Mutating a minibinder against a MerR family regulator

The target, from a Rheinheimera MerR family transcriptional regulator: MYRIGQLAKLLNVSESILRFLEQQGVISPMREQSGYRYYSEDSKSRLEVILKAQQMGFSLKQIRSVQRQNHSSDQHPVDCQLLLPMLQQKLTEIDQQMWSLREQRQQIELLVSQLSTAEVTAQQTAS

The starting design, an 86-residue minibinder: SDEEDEDLLDEYITRIIQFELRASALGPNELSPELARLVKRLIGIMVHGGFDVRDEDDREEFEEAYEEAEEVLEEAEEEALRRRLQ

Folding the sequences together gives this model.
Amino acid sequence: MYRIGQLAKLLNVSESILRFLEQQGVISPMREQSGYRYYSEDSKSRLEVILKAQQMGFSLKQIRSVQRQNHSSDQHPVDCQLLLPMLQQKLTEIDQQMWSLREQRQQIELLVSQLSTAEVTAQQTAS
Amino acid sequence: SDEEDEDLLDEYITRIIQFELRASALGPNELSPELARLVKRLIGIMVHGGFDVRDEDDREEFEEAYEEAEEVLEEAEEEALRRRLQ
């Protein structure tokens, strides 16, 4: 069982974002009889998955779609079967982005070369 | 439709989470009090204003706050990179 401050430290995020996610229904705390909020191991594990997937560039919509399909299954073992196509698609998107950046870099290199040549020529023609 | 609105709201939530993760990756030397306040303000627009993703004024307010915070975050990320390369 975790209080919000402990959870924030474990996940390396602010308490503000945890309260925001609670308000949005992404996580659901429980209350002790003392009135303090606490989070279960299940809540921590769900949030870890969400944060890690977000770091990999997945949207919340994509994460929720996998969770909905897994929840309708009796067990969580099917996560790998539903997750694999999503990961493969993300790799394809990343490869396309890398190709685009490589093209961009090549165009900038050409422009740098052209400008360096023009600068030398301008010095030589100042006759 | 209700599905399009939920998808669009999820996109805004995603942007806030990703912004928080980027800020959290900074060390104490790069995470300024100004950046922390801007992140809180950005979250606050969604929390306190009754943010309606269909409302153009709400989206404009968010985008203005996001752009301001993004500029400060990018400067902090560049500073962190410069320190790592020295």
């Amino acid at each position: 069982m975790y209080r919000i401050g402990q959870l924030a430290k474990l996940l390396n995020v602010s308490e503000s974002i945890l309260r925001f996610l609670e308000q949005q229904g992404v996580i659901s705390p429980m209350r002790e009889q003392s009135g303090y909020r606490y989070y279960s191991e299940d809540s921590k594990s769900r949030l870890e998955v969400i944060l890690k997937a977000q770091q990999m560039g997945f949207s919340l919509k994509q994460i929720r779609s996998v969770q909905r399909q897994n929840h309708s299954s009796d067990q969580h073992p099917v996560d790998c079967q539903l997750l694999l196509p999503m990961l493969q698609q993300k790799l394809t998107e990343i490869d396309q982005q890398m190709w685009s950046l490589r093209e961009q870099r090549q165009q900038i290199e050409l422009l740098v070369s052209q400008l360096s040549t023009a600068e030398v020529t301008a010095q030589q023609t100042a006759s | 439709s209700d599905e399009e609105d939920e998808d669009l709201l999820d996109e805004y939530i995603t942007r806030i989470i990703q912004f928080e993760l980027r800020a959290s990756a900074l060390g104490p030397n790069e995470l300024s009090p100004e950046l922390a306040r801007l992140v809180k303000r950005l979250i606050g627009i969604m929390v306190h204003g009754g943010f309606d993703v269909r409302d153009e004024d709400d989206r404009e307010e968010f985008e203005e706050a996001y752009e301001e915070a993004e500029e400060v975050l990018e400067e902090a990320e560049e500073e962190a990179l410069r320190r790592r390369l020295q």

The site was mostly helical. It included the target's hydrophobic I17, F20, L21 and L60, its polar N12, S14, S16, Q23, Q24 and Q54, and its positively charged K61 and R64. The binder lay against it with helix 1 and part of helix 2. All structures and effects described here came from comparing computed models, and none was measured. Each trial mutated the baseline, meaning the best design up to that point.

Trial 1. Two binder mutations came together: L to Q at position 9 in helix 1, and M to K at position 46 in helix 2. L9 had only grazed the target's Q24, and M46 had rested on the target's F20. The pair was predicted to be about neutral for binding and was not kept. Q9 hydrogen-bonded to the target's Q24, and K46 still lay against F20, presumably using its hydrocarbon stem. A backbone hydrogen bond to the target's N12 and some helix 2 packing disappeared, so gains and losses may have cancelled.

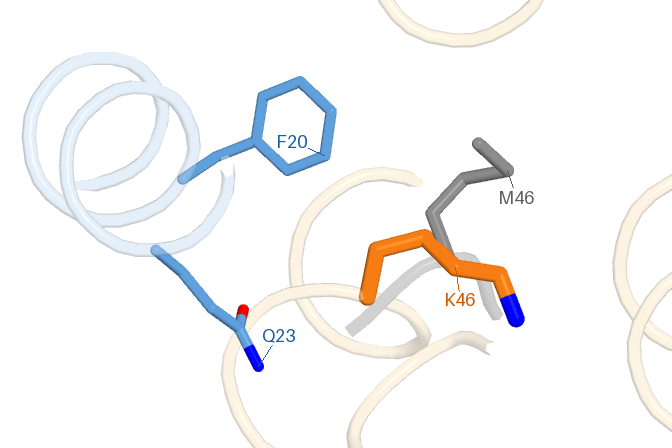
M to K at position 46 beside the target's F20 and Q23, with the old side chain gray, the new one orange and target residues blue. In every panel, a dashed line is a polar contact in that particular model; the text counts only contacts that most of the models share.

Trial 2. The mutation was I to K at position 43, where the helix 2 isoleucine had packed against the target's S16, I17 and F20. The computed verdict was roughly neutral, and the baseline stayed. K43 gave up that packing and hydrogen-bonded to the target's S14, which may have offset the loss.

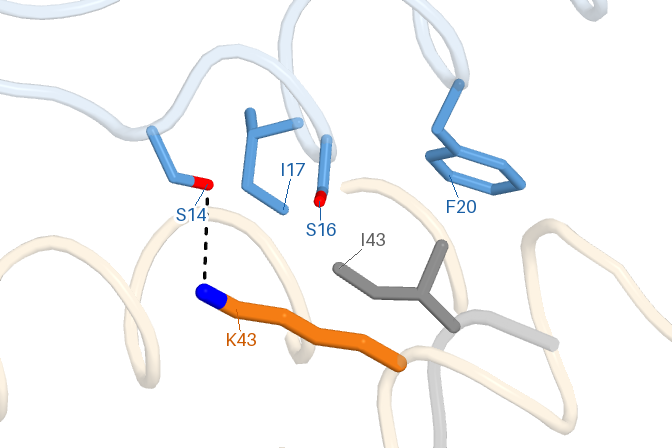
I to K at position 43, with the target's S14, S16, I17 and F20.

Trial 3. In helix 1, L became F at position 21. The leucine had lain against the target's Q54 and Q55. Predicted affinity fell, and the mutation was dropped. The model could not place this binder with confidence, so there were no new contacts to read. A rigid aromatic ring may have been too bulky for the space.

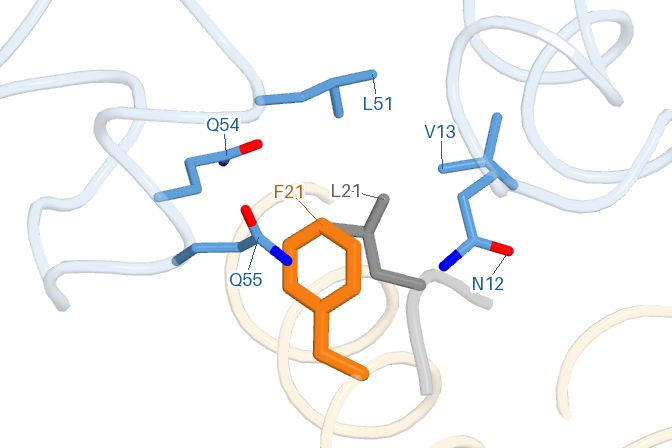
L to F at position 21, with target residues including L51, Q54 and Q55.

Trial 4. D to S at position 10 was combined with M to R at position 46. D10 had packed on the target's L60 and formed a salt bridge with its R64, while M46 had touched its F20. Relative to the baseline, the modelled interaction was weaker, with no reliable pose, and the pair was discarded. Serine could not have kept the salt bridge, a plausible cost, but neither mutation was tested alone.

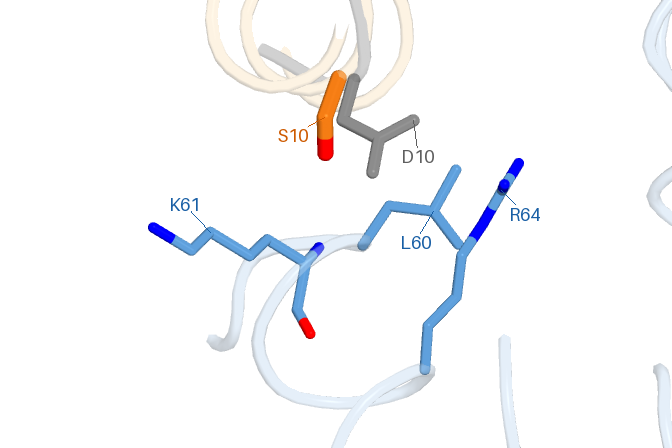
D to S at position 10, laid onto the earlier design's pose, with the target's L60, K61 and R64.

Trial 5. Next came I to H at position 17, in the middle of helix 1, where the isoleucine had packed against the target's L21 and Q54. The prediction was that this binder would probably hold the target less tightly, and it was set aside. Its placement was uncertain. A polar, flat ring was likely a poor substitute for an aliphatic side chain facing a leucine.

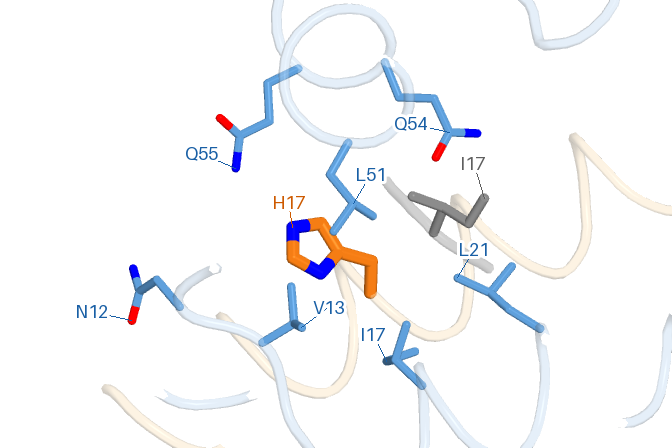
I to H at position 17, with target residues including I17, L21 and Q54.

Trial 6. This trial paired E to R at position 20 with M to G at position 46. The binder's E20 had packed on the target's V13 and I17 and hydrogen-bonded to both the side chain and the backbone of its S14. M46 had covered part of the target's F20. The pair was a predicted setback, gave no trustworthy complex and was not kept. Arginine lacked the hydrogen-bond acceptors of glutamate, while glycine removed packing and tends to loosen helices, so either could have been responsible.

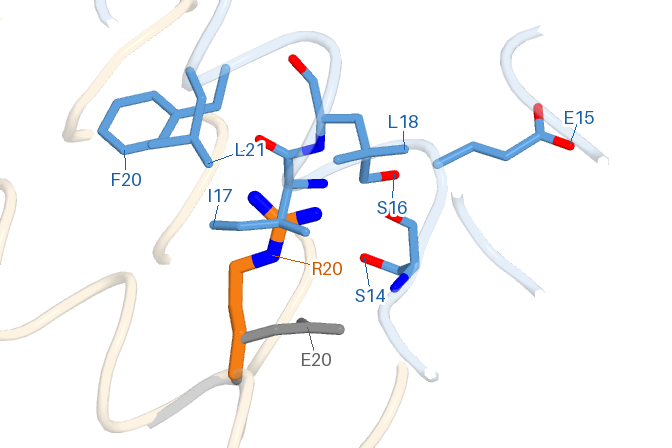
E to R at position 20, laid onto the earlier design's pose, with target residues including S14, S16 and I17.

Trial 7. A single mutation, E to I at position 20, replaced the binder glutamate that had met the target's V13, S14 and I17. It was predicted to hurt binding and was rejected. No dependable pose emerged. Isoleucine could offer hydrophobic surface but no side-chain hydrogen bonds, which suggested that packing was not enough here.

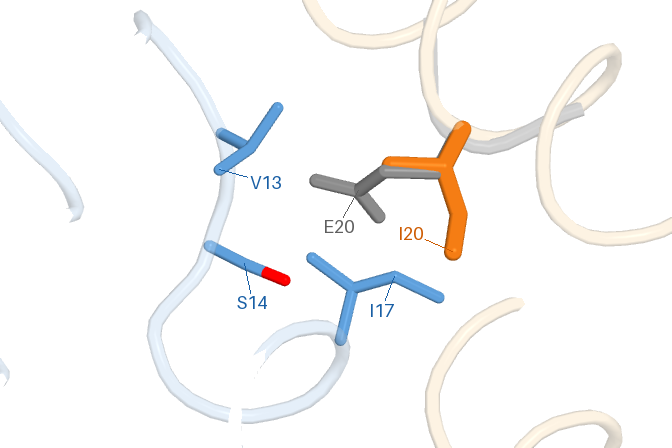
E to I at position 20, laid onto the earlier design's pose, with the target's V13, S14 and I17.

Trial 8. I to D at position 17 came with I to A at position 43. The former isoleucine had touched the target's L21 and Q54, and the latter its S16, I17 and F20. The model judged the pair destabilizing for binding and found no convincing arrangement, so the baseline stood. A charge facing the target's L21 would be costly, in keeping with trial 5, although the smaller residue at position 43 may also have contributed.

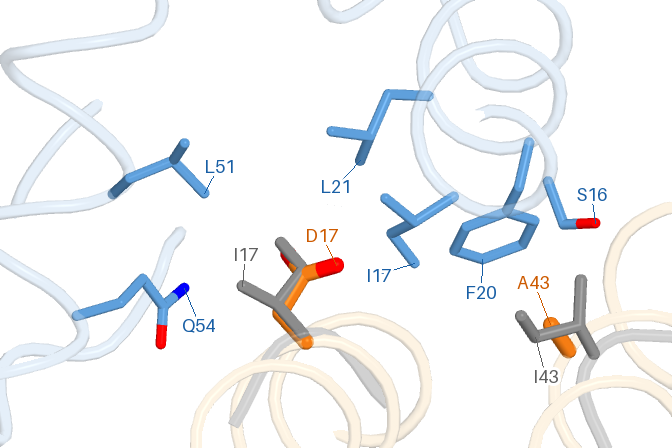
I to D at position 17 and I to A at position 43, laid onto the earlier design's pose, with target residues including I17, F20, L21 and Q54.

Trial 9. E to K at position 20 reversed the charge of the binder residue that had hydrogen-bonded to the target's S14. The result was a predicted loss of affinity, without a credible pose, and the lysine was not retained. The target's S14 lay just ahead of a helix, where exposed backbone NH groups typically welcome a carboxylate. Lysine, a donor, probably could not fill that role.

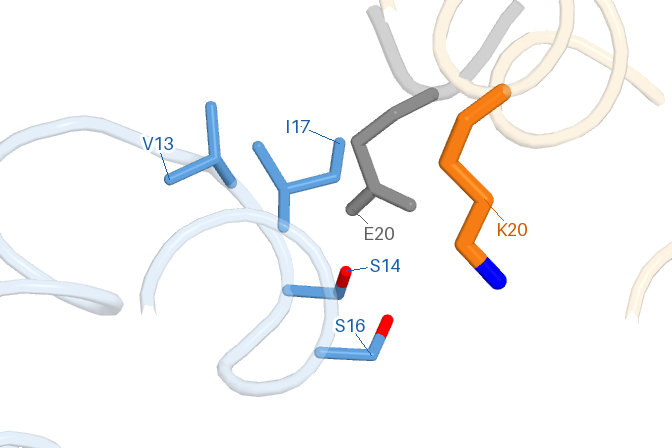
E to K at position 20, with the target's V13, S14, S16 and I17.

Trial 10. On helix 1, I was changed to H at position 16, where it had packed against the target's F20. The computed interaction was weaker than the baseline's, and the mutation was dropped. The binder's position was left unresolved. Although histidine can stack on aromatic rings, its polarity or shape apparently suited this spot less well.

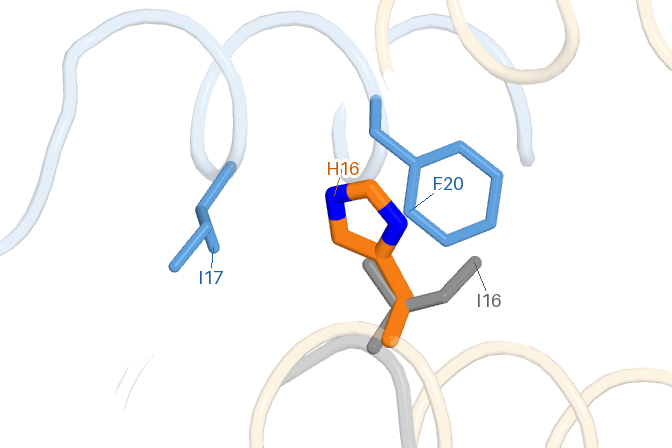
I to H at position 16, with the target's I17 and F20.

Trial 11. E to A at position 20 trimmed to a methyl group the side chain that had reached the target's V13, S14 and I17. By the model's estimate, the binder probably bound less tightly. It had no well-defined pose and was not kept. Alanine adds no bulk and favors helices, so the simplest explanation for all the substitutions here was loss of the glutamate's own interactions.

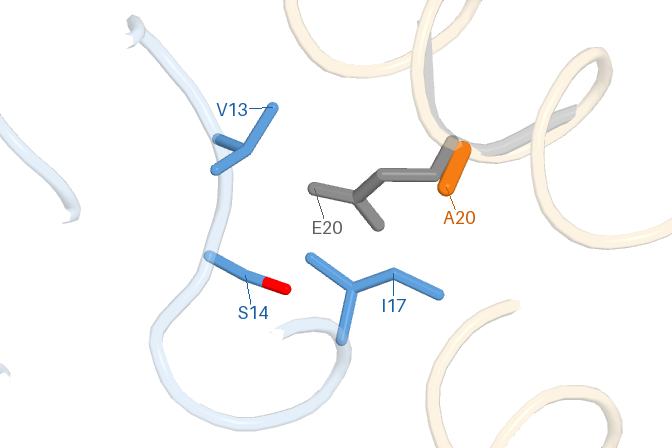
E to A at position 20, laid onto the earlier design's pose, with the target's V13, S14 and I17.

Trial 12. I to K at position 16 put a long, charged side chain where isoleucine had touched the target's F20. This was a likely setback for predicted binding, and the starting design remained the baseline. The modelled complex was too uncertain to interpret. Together with trial 10, it suggested that this side of the target's F20 preferred a nonpolar neighbor.

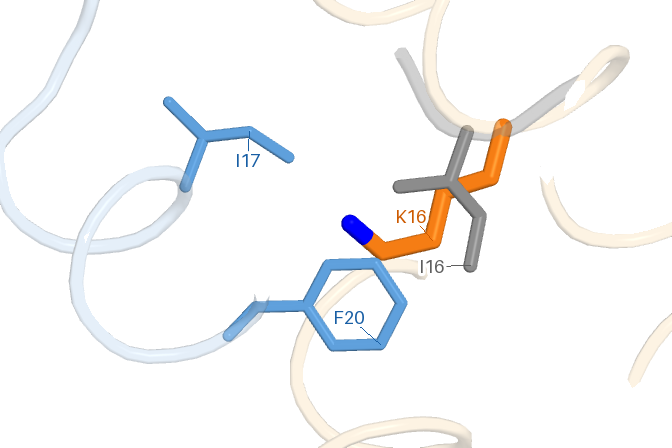
I to K at position 16, laid onto the earlier design's pose, with the target's I17 and F20.

Trial 13. In helix 2, V became T at position 47, where the valine had packed on the target's F20 and Q23. The change was predicted to help binding greatly, and this design became the baseline. T47 kept the same partners, and the binder's K40 now packed on the target's S16. Threonine has valine's shape with a hydroxyl replacing a methyl, which might suit a boundary between a ring and a polar amide. The contacts, however, did not explain so large a gain.

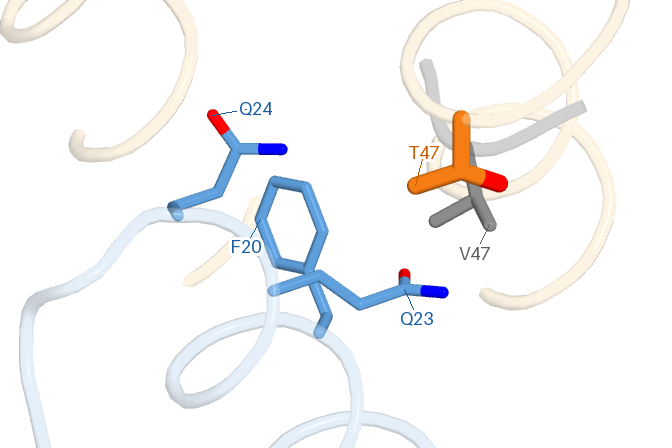
V to T at position 47, with the target's F20, Q23 and Q24.

Trial 14. With T47 in place, I was changed to E at position 43, which had packed on the target's S16, I17 and F20. The computed verdict was strongly destabilizing for binding, and the mutation was discarded. E43 hydrogen-bonded to the target's S14 and kept only its S16 as a packing partner. The binder's I16 shifted from the target's F20 to its I17, while the binder's Q18 lost its hydrogen bond and K40 its packing. Lysine had also given up packing here in trial 2 without evident cost, though on an earlier baseline. Charge may therefore have mattered, since E43 approached the same serine as the binder's negative E20.

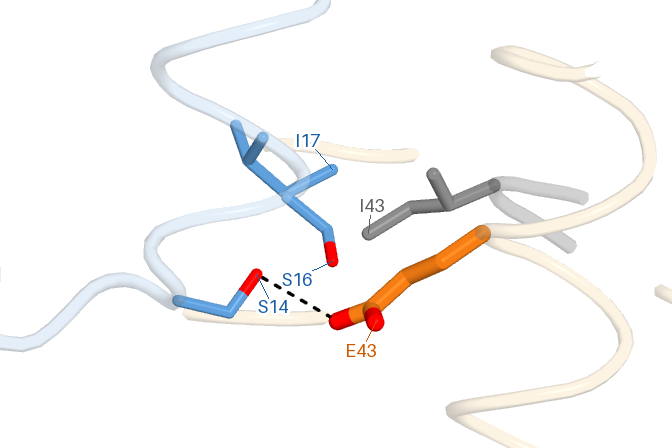
I to E at position 43, with the old binder laid onto the new pose and the target's S14, S16 and I17.

Trial 15. The mutation was S to Q at position 24, toward the end of helix 1. In this baseline the serine only brushed the target's N12. Predicted affinity rose, and the glutamine was carried forward alongside T47. The binder's new Q24 packed on the target's N12 and V13, probably because the longer side chain could reach a loop that serine had hardly touched.

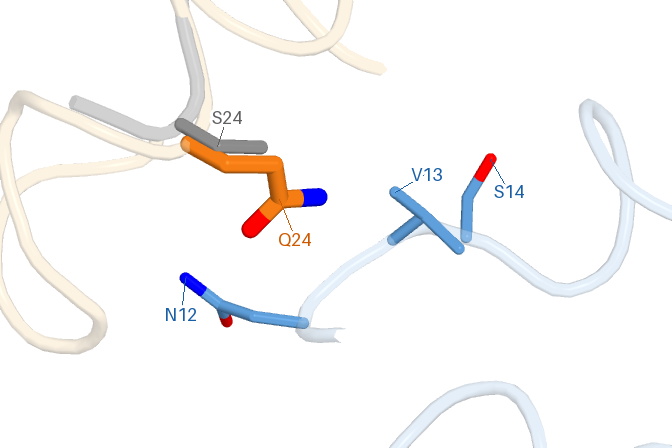
S to Q at position 24, with the target's N12, V13 and S14.

Trial 16. I to Q at position 13 was paired with Q to L at position 18, both in helix 1. I13 had packed on the target's F20, Q24 and L60, and Q18 had packed on and hydrogen-bonded to its Q54. Relative to the baseline, the predicted interaction was much weaker, and neither mutation was kept. Q13 gained a hydrogen bond to the target's Q24 but lost L60, while L18 touched Q54 without a hydrogen bond. The binder's D10 also traded its salt bridge with the target's R64 for a backbone hydrogen bond at K61. Both new side chains seemed mismatched in polarity to their surroundings, but their shares of the loss could not be separated.

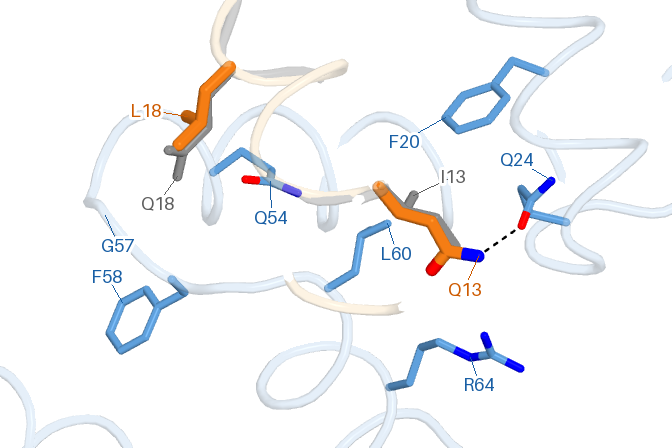
I to Q at position 13 and Q to L at position 18, with target residues including F20, Q24, Q54 and L60.

Trial 17. L to R at position 9 came with T to D at position 14. L9 had made only glancing contact with the target's Q24, and T14 had packed on its S59 and hydrogen-bonded to the backbone of its L60. The model indicated that the binder probably held on more tightly, and both mutations joined the baseline. R9 hydrogen-bonded to the target's Q24. D14 kept the threonine's contacts and added packing on L60 and a hydrogen bond to the target's Q54. Its carboxylate plausibly suited the start of the target helix at L60, but neither mutation could be credited alone.

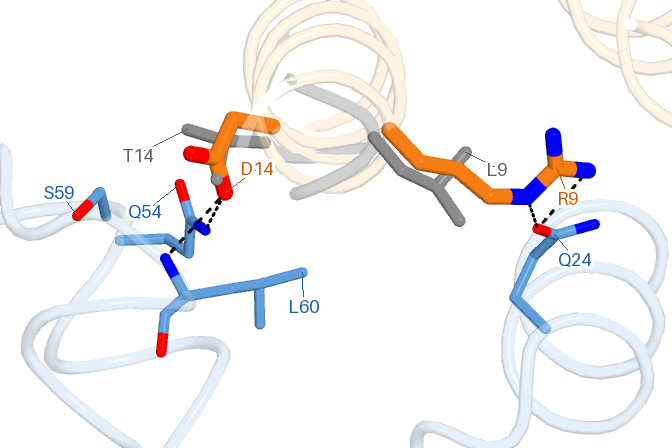
T to D at position 14 and L to R at position 9, with the target's Q24, Q54, S59 and L60.

Trial 18. Q became T at position 18, where the binder's glutamine had hydrogen-bonded to both the side chain and the backbone of the target's Q54. The prediction marked this as a setback, and the glutamine stayed. T18 kept only the side-chain bond, and new packing of the binder's L21 on the target's L51 apparently did not compensate. Threonine was probably too short to reach the backbone as well.

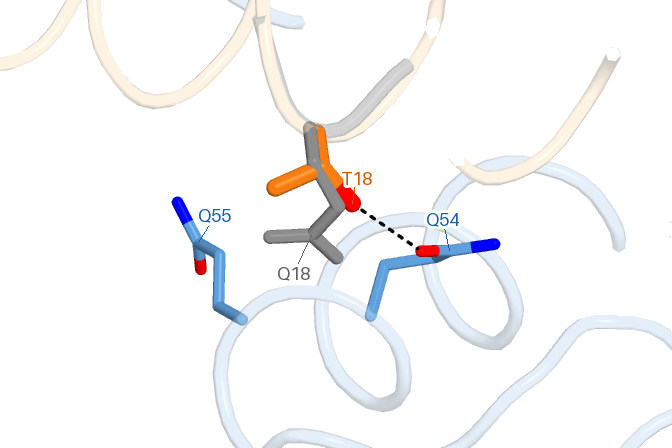
Q to T at position 18, with the target's Q54 and Q55.

The best design was the one from trial 17, which was predicted to bind far better than the start and had a confidently modelled interface. It carried L to R at position 9, T to D at position 14, S to Q at position 24 and V to T at position 47.

Its sequence: SDEEDEDLRDEYIDRIIQFELRAQALGPNELSPELARLVKRLIGIMTHGGFDVRDEDDREEFEEAYEEAEEVLEEAEEEALRRRLQ

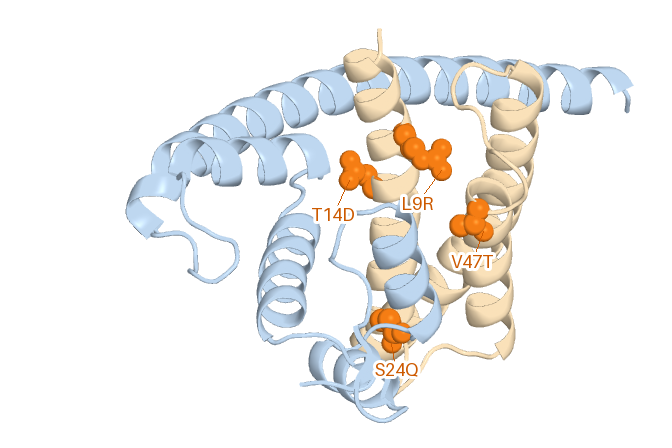
The whole final complex, with the target pale blue, the binder pale orange and the side chains that differ from the start as orange spheres.

For this target, the predictions favored an aliphatic center on helix 1, with the binder's I13, I16 and I17 covering the target's F20, L21 and L60, and the binder's L21 against Q54 and Q55. On helix 2, they favored threonine at position 47 beside the target's F20 and Q23, with I43 and M46 adding packing, although lysine appeared tolerable at either of those positions.

Around that center, they favored polar side chains able to reach particular target groups: glutamate at binder position 20 for S14, glutamine at 18 for Q54, and glutamine at 24 for the N12 loop. R9 and D14 were favored as a pair. The binder's E6, D7 and D10 formed salt bridges with the target's K61 and R64, but were never tested singly. The changes to avoid, by these predictions, were polar or charged residues at binder positions 16 and 17 and possibly 13, phenylalanine at 21, glutamate at 43, a shorter side chain at 18, and loss of the glutamate at 20.